# Designing a minibinder for a head-tail adaptor protein

A single tyrosine stands among the strand residues of our site on the head-tail adaptor protein from Xanthomonadaceae, near a helix that mixes charged and greasy side chains. We approach it with a helical minibinder of 71 residues. Nothing here is tested at the bench: every structure and every change in binding is computed.

The target: MTYTAQQLRHRVTFQRLMQVVDEETGYRTEEWVRVAEAFARMDPMVGRERLLSEAIRSEEVTKFTTRWLDGITPADRLVHRGQFWNMHSVVDVGGLRREMLIYATKI

The starting binder: QRLDELLGGDPARRRRQRRIVRETPVPNLVAAVRRLKRELEAEGASEAAAFQFLADVFENEVRPRLERAQQ

Folding the sequences together gives this model.
Amino acid sequence: MTYTAQQLRHRVTFQRLMQVVDEETGYRTEEWVRVAEAFARMDPMVGRERLLSEAIRSEEVTKFTTRWLDGITPADRLVHRGQFWNMHSVVDVGGLRREMLIYATKI
Amino acid sequence: QRLDELLGGDPARRRRQRRIVRETPVPNLVAAVRRLKRELEAEGASEAAAFQFLADVFENEVRPRLERAQQ
């Protein structure tokens, strides 16, 4: 299924945890670094879709749909309107690398 | 990154598991998904890895059929 520009109304960014070495101490720290930005559609889960989501996880998840972005994995986190989200899956819809579906929960 | 590689395991088993869900009638899908999750956990898959495979199977094997049946 494809989507229109009107349906992609939510700006999101993706952050990746990276190790940074403090030059003064040599101590390693971890920082979340922005690695990508996209507009996304946010969809509610309703009907049978909600039941299937709950059978997979006990927590309610939110579905984000964005253009395909190489390298984004569930180890990254999503930021939307100042809120951090744990991404639990990143699905290549139809295997075409045109769009990706992300199931996420708010941190 | 290849999402199938996150689970590891026997590719033939993954194809069989995907086929079973694809062929399950809609009224029975909740039970089939729960059963597949239990199978993945019994194989040693983490909850996160199991969810990734289940979400992929659902979105690519089930949703198109479910949407077609609702037309």

Each candidate edits the baseline, meaning the best binder so far.

## 1. Across three helices

Problem: The starting binder has no reliable placement on the target, so its contacts are unknown. We make Q17A in helix 2, V26A in helix 3, and L54F and R65M in helix 4. Briefly: what happens to predicted binding?

Solution: It improves, giving a new baseline. F54 rests against target L52 and I56, A26 grazes target R48 and L51, and A17 and M65 make no lasting contact. An aromatic ring plausibly suits that greasy patch, though no edit is isolated.

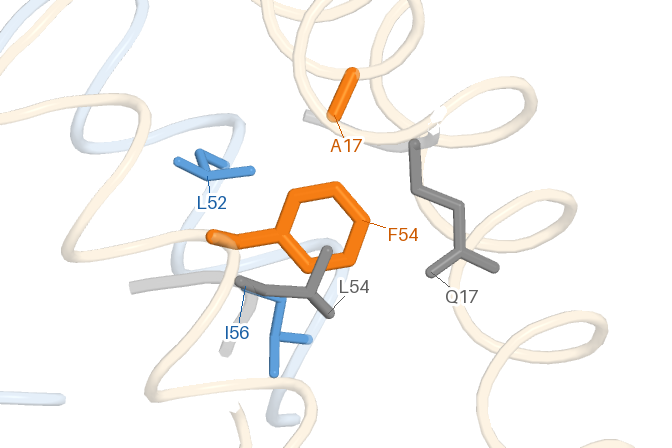
L54F and Q17A with target L52 and I56, showing old side chains in gray, new ones in orange and target residues in blue. The close-ups each come from a single predicted structure, whose polar contacts are dashed; the text counts only contacts that most of the models share.

## 2. Helices 1 and 2

Problem: E5G and A17Q change residues with no regular target contact. Would they strengthen the predicted grip?

Solution: No, they weaken it, and the placement becomes uncertain. Contacts don't explain this; the binder's own helices may be less stable.

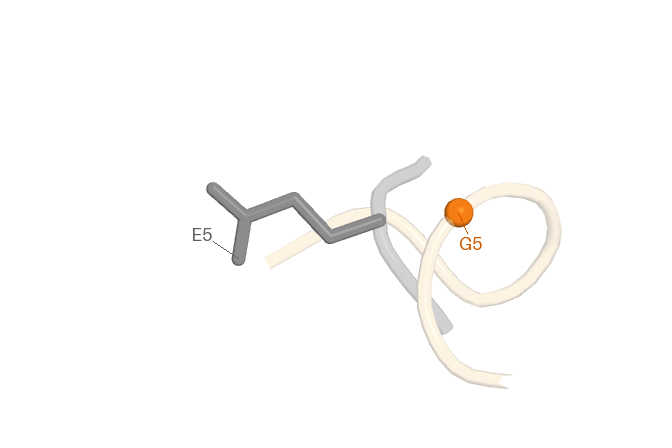
E5G, with no target residue near enough to draw.

## 3. Along helix 4

Problem: A48I enlarges a residue that brushes target H88, while F54S replaces the ring against target L52 and I56. True or false: this candidate is predicted to outperform the baseline.

Solution: False, it falls far short and has no dependable pose. Small, polar serine probably cannot cover the greasy patch, although A48I may contribute.

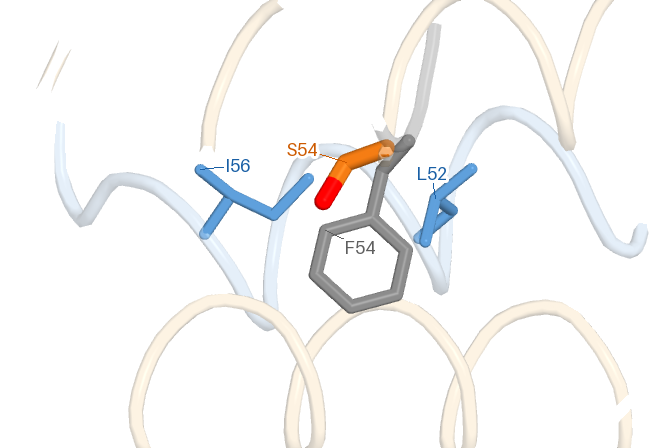
F54S overlaid on the baseline pose, with target L52 and I56.

## 4. An alanine and a glutamate

Problem: A26N changes a residue grazing target R48 and L51. E59H replaces a glutamate lying against target V91 and L101, close to the like charge of target E49. In short, what is the predicted effect?

Solution: Binding is impaired. Yet N26 hydrogen-bonds to target R48 and meets L51, while H59 hydrogen-bonds to target E49 and Y103 and touches L101. These contacts don't explain the loss, but new hydrogen bonds may fail to repay the cost of shedding water.

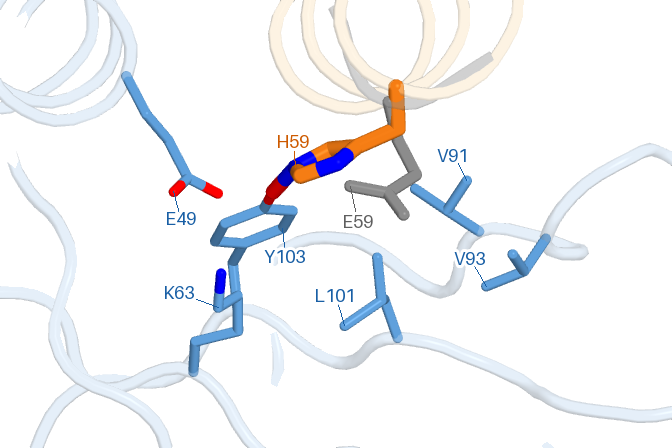
E59H among target E49, K63, V91, V93, L101 and Y103.

## 5. Two hydrophobic residues

Problem: F58L swaps a ring that covers target R48, E49 and L52, and L66M changes a residue just reaching target R48. Would the modelled hold tighten?

Solution: No, it loosens. L58 keeps target E49 and L52 but loses R48, which M66 only skims. Leucine probably fills this space less fully than phenylalanine.

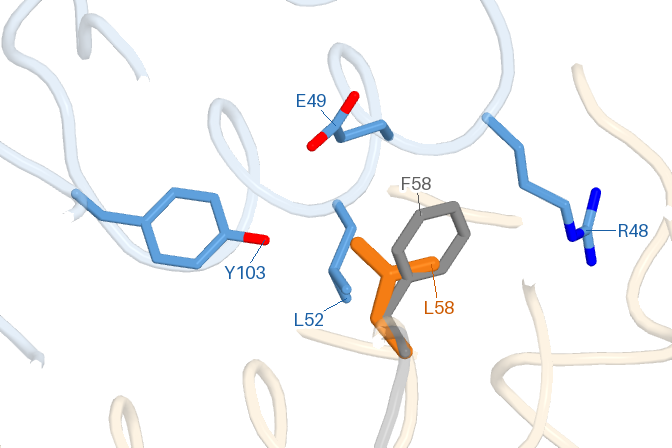
F58L with target R48, E49, L52 and Y103.

## 6. Within helix 1

Problem: E5G and G8L alter positions without persistent target contacts. True or false: the pair beats the baseline in predicted binding.

Solution: True, and both edits carry forward. Neither new residue engages the target, so any explanation is indirect: leucine favors a helix more than glycine does. With E5G tolerated here, A17Q looks the likelier liability in candidate 2.

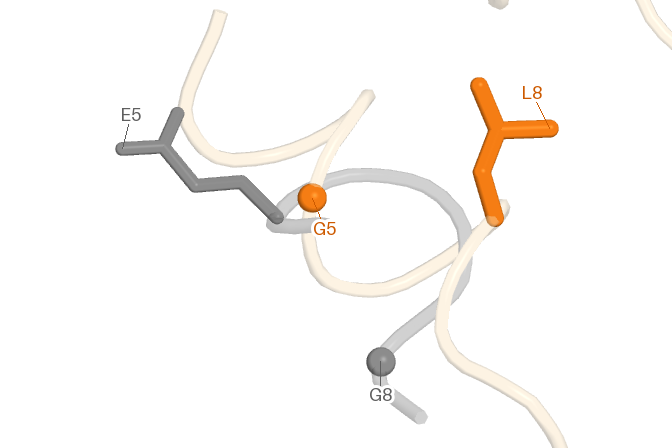
E5G and G8L, with no target residue within drawing range.

## 7. A glutamate and a ring

Problem: E23S, in helix 2, shortens a residue brushing target R48. F51D, in helix 4, replaces a ring nestled among target I56, R57, H88, S89 and Y103. Briefly: what do they do to predicted binding?

Solution: They improve it, and this becomes the baseline. D51 still touches target I56 and forms a salt bridge with R57, while S23 skims target R48. Binder V30 gains target E54, and binder K37 loses its packing with target I56. Charge pairing may suit this fairly polar spot better than bulk.

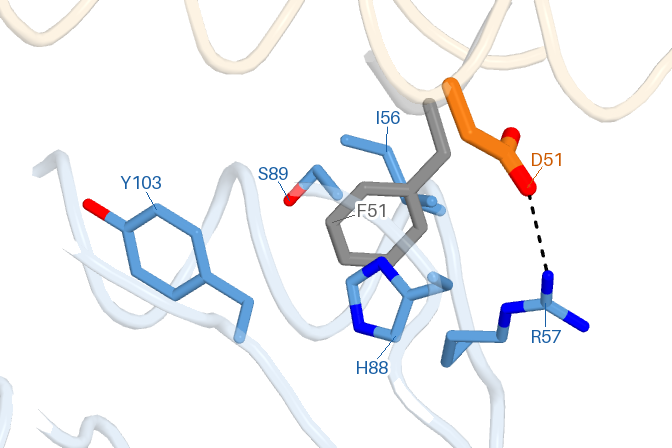
F51D with target I56, R57, H88, S89 and Y103.

## 8. Facing the strands

Problem: D56W changes a residue grazing target V90 and V91. E59V removes the glutamate that lies on target V91 and L101, near E49. Would the computed grip strengthen?

Solution: No, it weakens sharply, leaving no trustworthy pose. Tryptophan may crowd the strand, and valine is a poor helix former. Neither candidate that removes the apparent repulsion at binder position 59 comes out ahead.

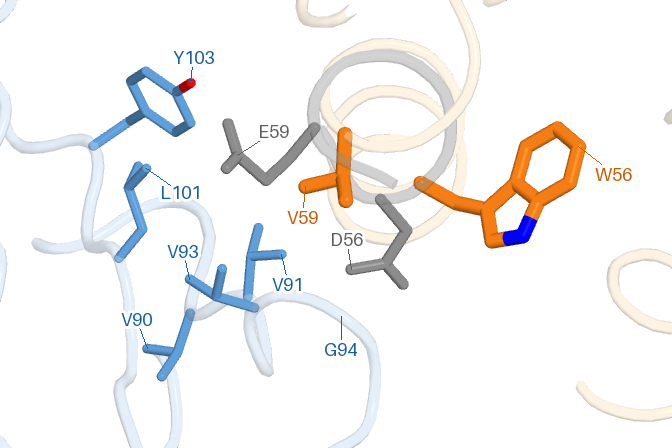
E59V and D56W on the baseline pose, with target V90, V91, V93, G94, L101 and Y103.

## 9. Two smallish substitutions

Problem: A55S adds a hydroxyl where the binder meets target Y103, and L66A trims a residue brushing target R48. True or false: the model prefers this candidate.

Solution: False, it is predicted to underperform. S55 keeps target Y103 and adds hydrogen bonds to R57 and S89, while A66 loses touch. Burying a hydroxyl may cost more than it earns, or the leucine may be missed.

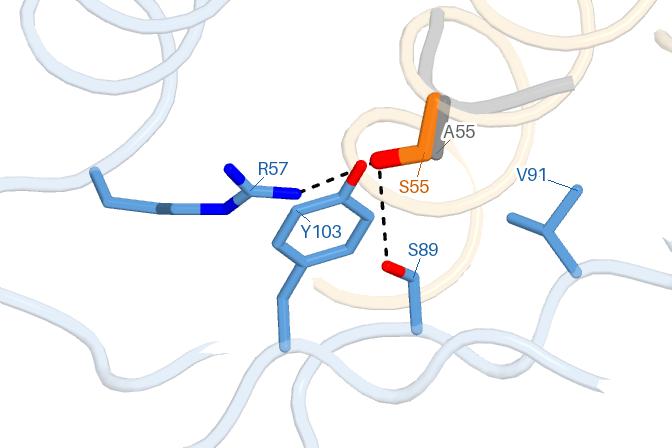
A55S beside target R57, S89, V91 and Y103.

## 10. Helices 3 and 4

Problem: R34Y replaces an arginine that hydrogen-bonds to the backbone of target E54 and A55. F58W enlarges the ring over target R48, E49 and L52. In brief, how does predicted binding respond?

Solution: It suffers badly, and the binder sits differently. Y34 now meets target H88, and W58 meets target V61 and Y103. Lost backbone bonds or an oversized ring could each dislodge the original pose.

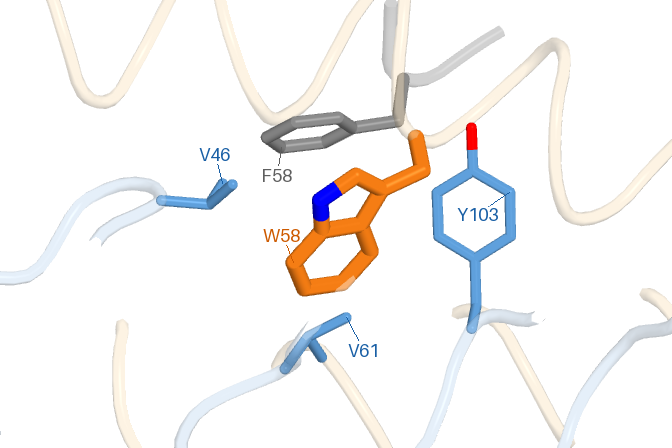
F58W with target V46, V61 and Y103, the baseline binder overlaid on the candidate's pose.

## 11. Two aromatic substitutions

Problem: V21F changes a helix 2 residue that touches target L52 and hydrogen-bonds through its backbone to R48. R63Y replaces a helix 4 arginine salt-bridged to target E49, near the positive K63. Would the binder be expected to hold more firmly?

Solution: No, far less firmly, with no reliable placement. Tyrosine cannot keep the salt bridge, and phenylalanine may be too large for the valine's space.

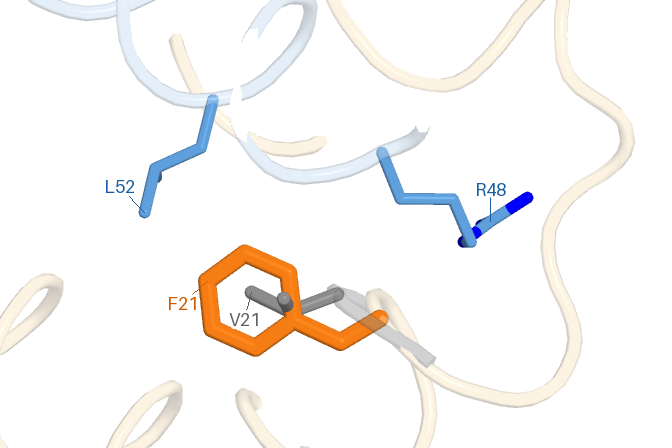
V21F with target R48 and L52.

## 12. Around target R48

Problem: R22F changes a residue whose backbone hydrogen-bonds to target R48, and L66F enlarges one that grazes it. True or false: this pair outdoes the baseline in predicted binding.

Solution: False, it does worse. F66 makes fuller contact with target R48, but F22 loses the backbone bond, and binder V30 leaves target E54. The added packing apparently cannot compensate.

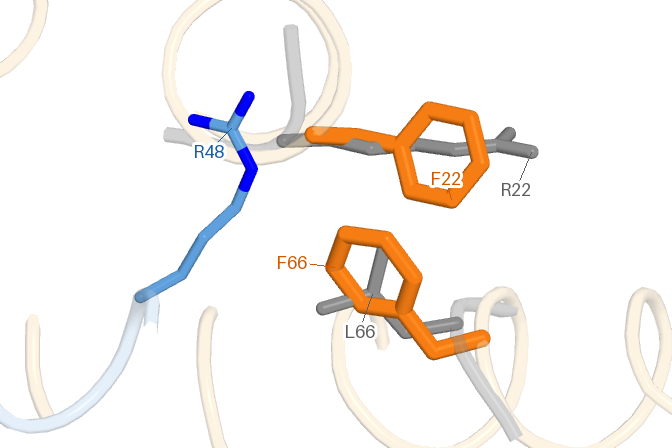
R22F and L66F with target R48.

## 13. An alanine and an asparagine

Problem: A55I enlarges the residue against target Y103. N60Y replaces an asparagine that hydrogen-bonds to the backbone of target D92 and G94. Briefly: what is the computed effect on binding?

Solution: A large loss, and no credible pose. Isoleucine may crowd a spot suited to alanine's methyl, and tyrosine is unlikely to reproduce the compact amide's bonds.

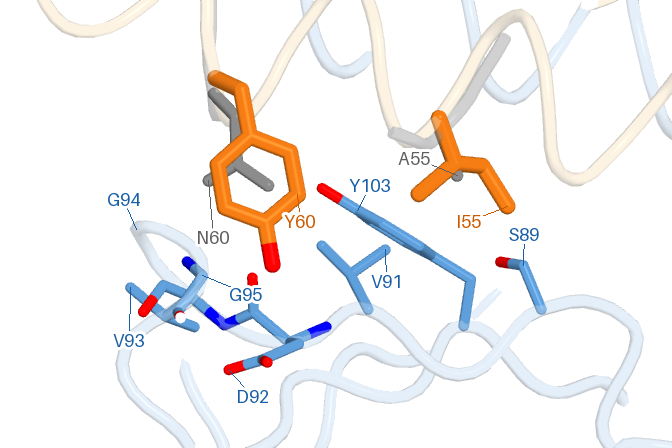
N60Y and A55I on the baseline pose, near target S89, V91, D92, G94 and Y103.

## 14. Helices 2 and 4

Problem: S23E restores the original glutamate where serine brushes target R48. A50L enlarges a residue with no lasting target contact. Would the predicted grip strengthen?

Solution: Yes, and the baseline takes both edits. E23 still only skims target R48, and L50 stays off the interface. Elsewhere, binder V33 gains target I56, binder E47 forms a salt bridge with target R57, and binder D51 trades target I56 for H88. Leucine may help seat helix 4, though its effect is not isolated.

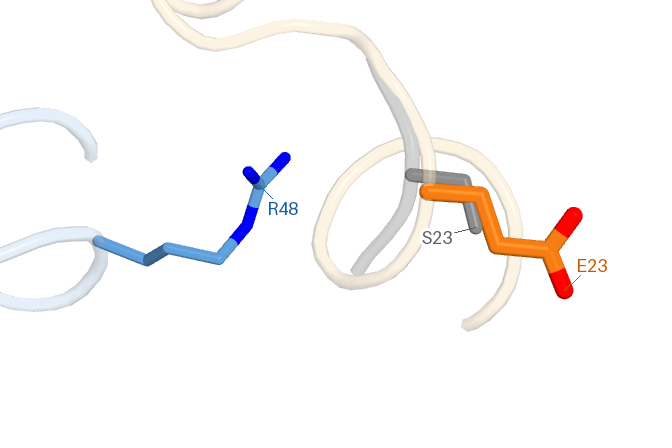
S23E beside target R48.

## 15. Across the binding face

Problem: V33F enlarges a residue against target L52, A55 and I56, and D51I removes a salt bridge to target R57. D56F changes a residue grazing target V91, and N60T shortens the one bonded to the backbone of target D92 and G94. True or false: this candidate wins on predicted binding.

Solution: False, it loses heavily and finds no settled pose. Added bulk and lost polar partners are both plausible causes.

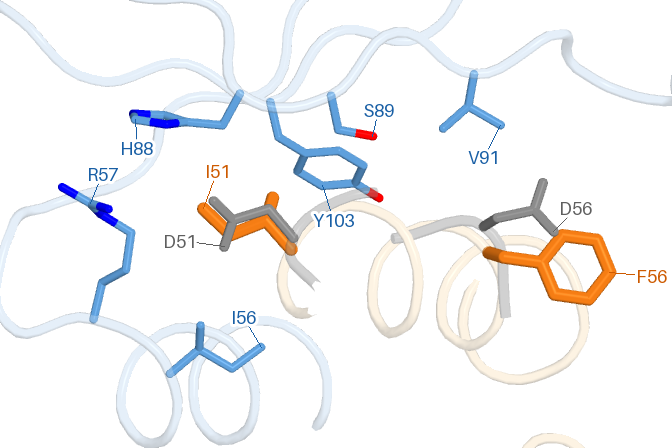
D51I and D56F with target I56, R57, H88, S89, V91 and Y103.

## 16. Toward the binder's C-terminus

Problem: N60D turns the amide bonded to the backbone of target D92 and G94 into an acid. L66M changes a leucine now resting on target R48. In short, what happens to modelled binding?

Solution: It drops steeply, and the placement becomes unreliable. L66M left a pose intact in candidate 5, so suspicion falls on N60D. Aspartate keeps asparagine's shape but cannot donate a hydrogen bond, and target D92 may repel it.

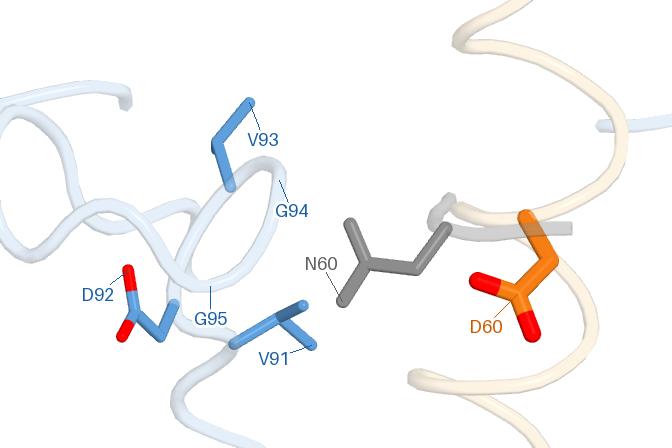
N60D on the baseline pose, with target V91, D92, V93, G94 and G95.

## 17. Helices 2 and 3

Problem: E23Q neutralizes a residue skimming target R48, and L29W enlarges one lying against target R48 and L51. Would the expected hold be stronger?

Solution: No, much weaker. Q23 loses contact, W29 meets target R48 and L52, and binder V21, R22 and T24 all lose their backbone bonds to target R48. The large ring may push that arginine out of place.

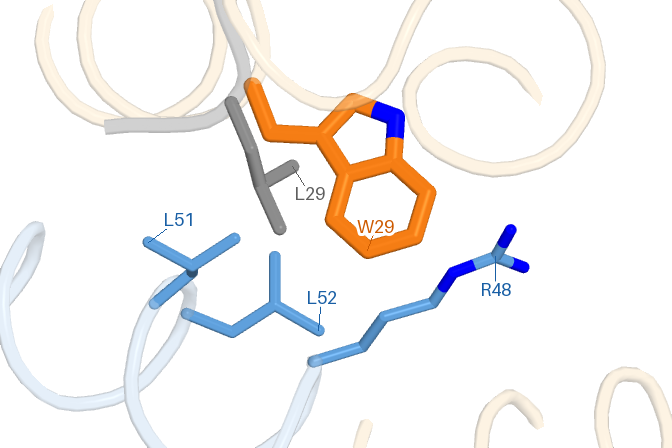
L29W with target R48, L51 and L52.

## 18. Facing the target helix

Problem: V33A trims a residue touching target L52, A55 and I56, while F54R puts a charge in place of the ring on target L52 and I56. True or false: predicted binding surpasses the baseline's.

Solution: False, it falls far below, with no dependable pose. Both edits plausibly strip hydrophobic cover from the same patch.

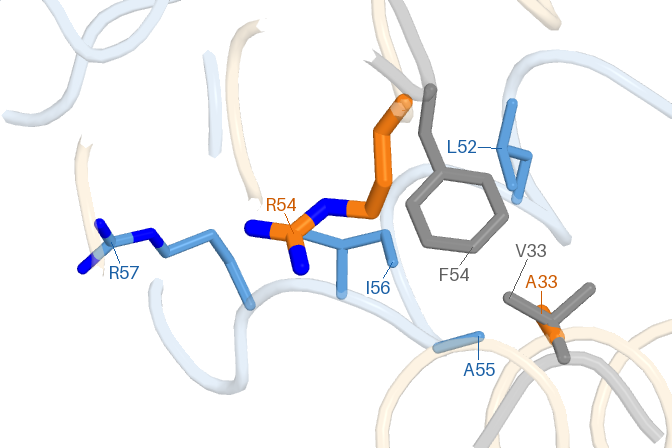
F54R and V33A on the baseline pose, with target L52, A55, I56 and R57.

## What this target wants

Candidate 14 is the overall best, predicted to bind far better than the start and with a confidently modelled interface. It carries E5G, G8L, Q17A, V26A, A50L, F51D, L54F and R65M.

Its sequence: QRLDGLLLGDPARRRRARRIVRETPAPNLVAAVRRLKRELEAEGASEAALDQFFADVFENEVRPMLERAQQ

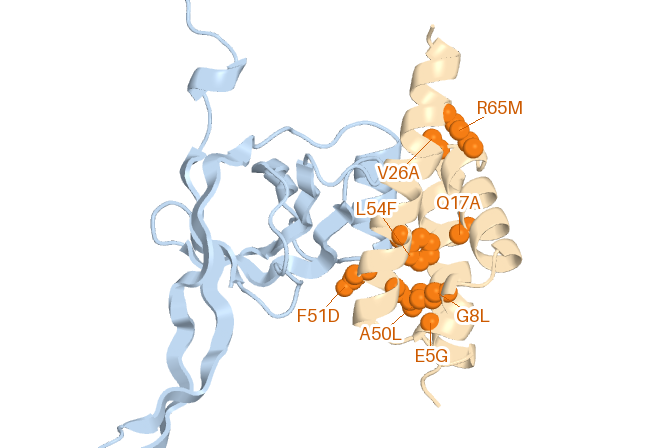
The final complex, with the target in pale blue, the binder in pale orange and side chains changed from the start as orange spheres.

Because edits arrive together, single-position preferences are inferences. The predictions favor well-fitted hydrophobic cover for the target helix around L51, L52 and I56: binder L29, V30 and V33, with phenylalanines at 54 and 58. Against target Y103, they favor a small alanine at binder position 55.

They also favor specific polar partners around that core. The binder backbone at V21, R22 and T24 holds target R48, with binder L66 alongside. Binder E47 and D51 pair with target R57, and binder R63 with target E49. Binder R34, K37, Q52 and N60 hydrogen-bond to the target backbone, where the amide of N60 appears especially hard to replace. Binder E59 is best kept against target V91 and L101, despite the neighboring negative charge.

The predictions argue against larger rings in close-fitting positions, polar replacements for binder F54, and anything that disturbs the bonds to target R48. Extra hydrogen bonds alone do not promise a better design, and positions away from the interface are worth exploring too.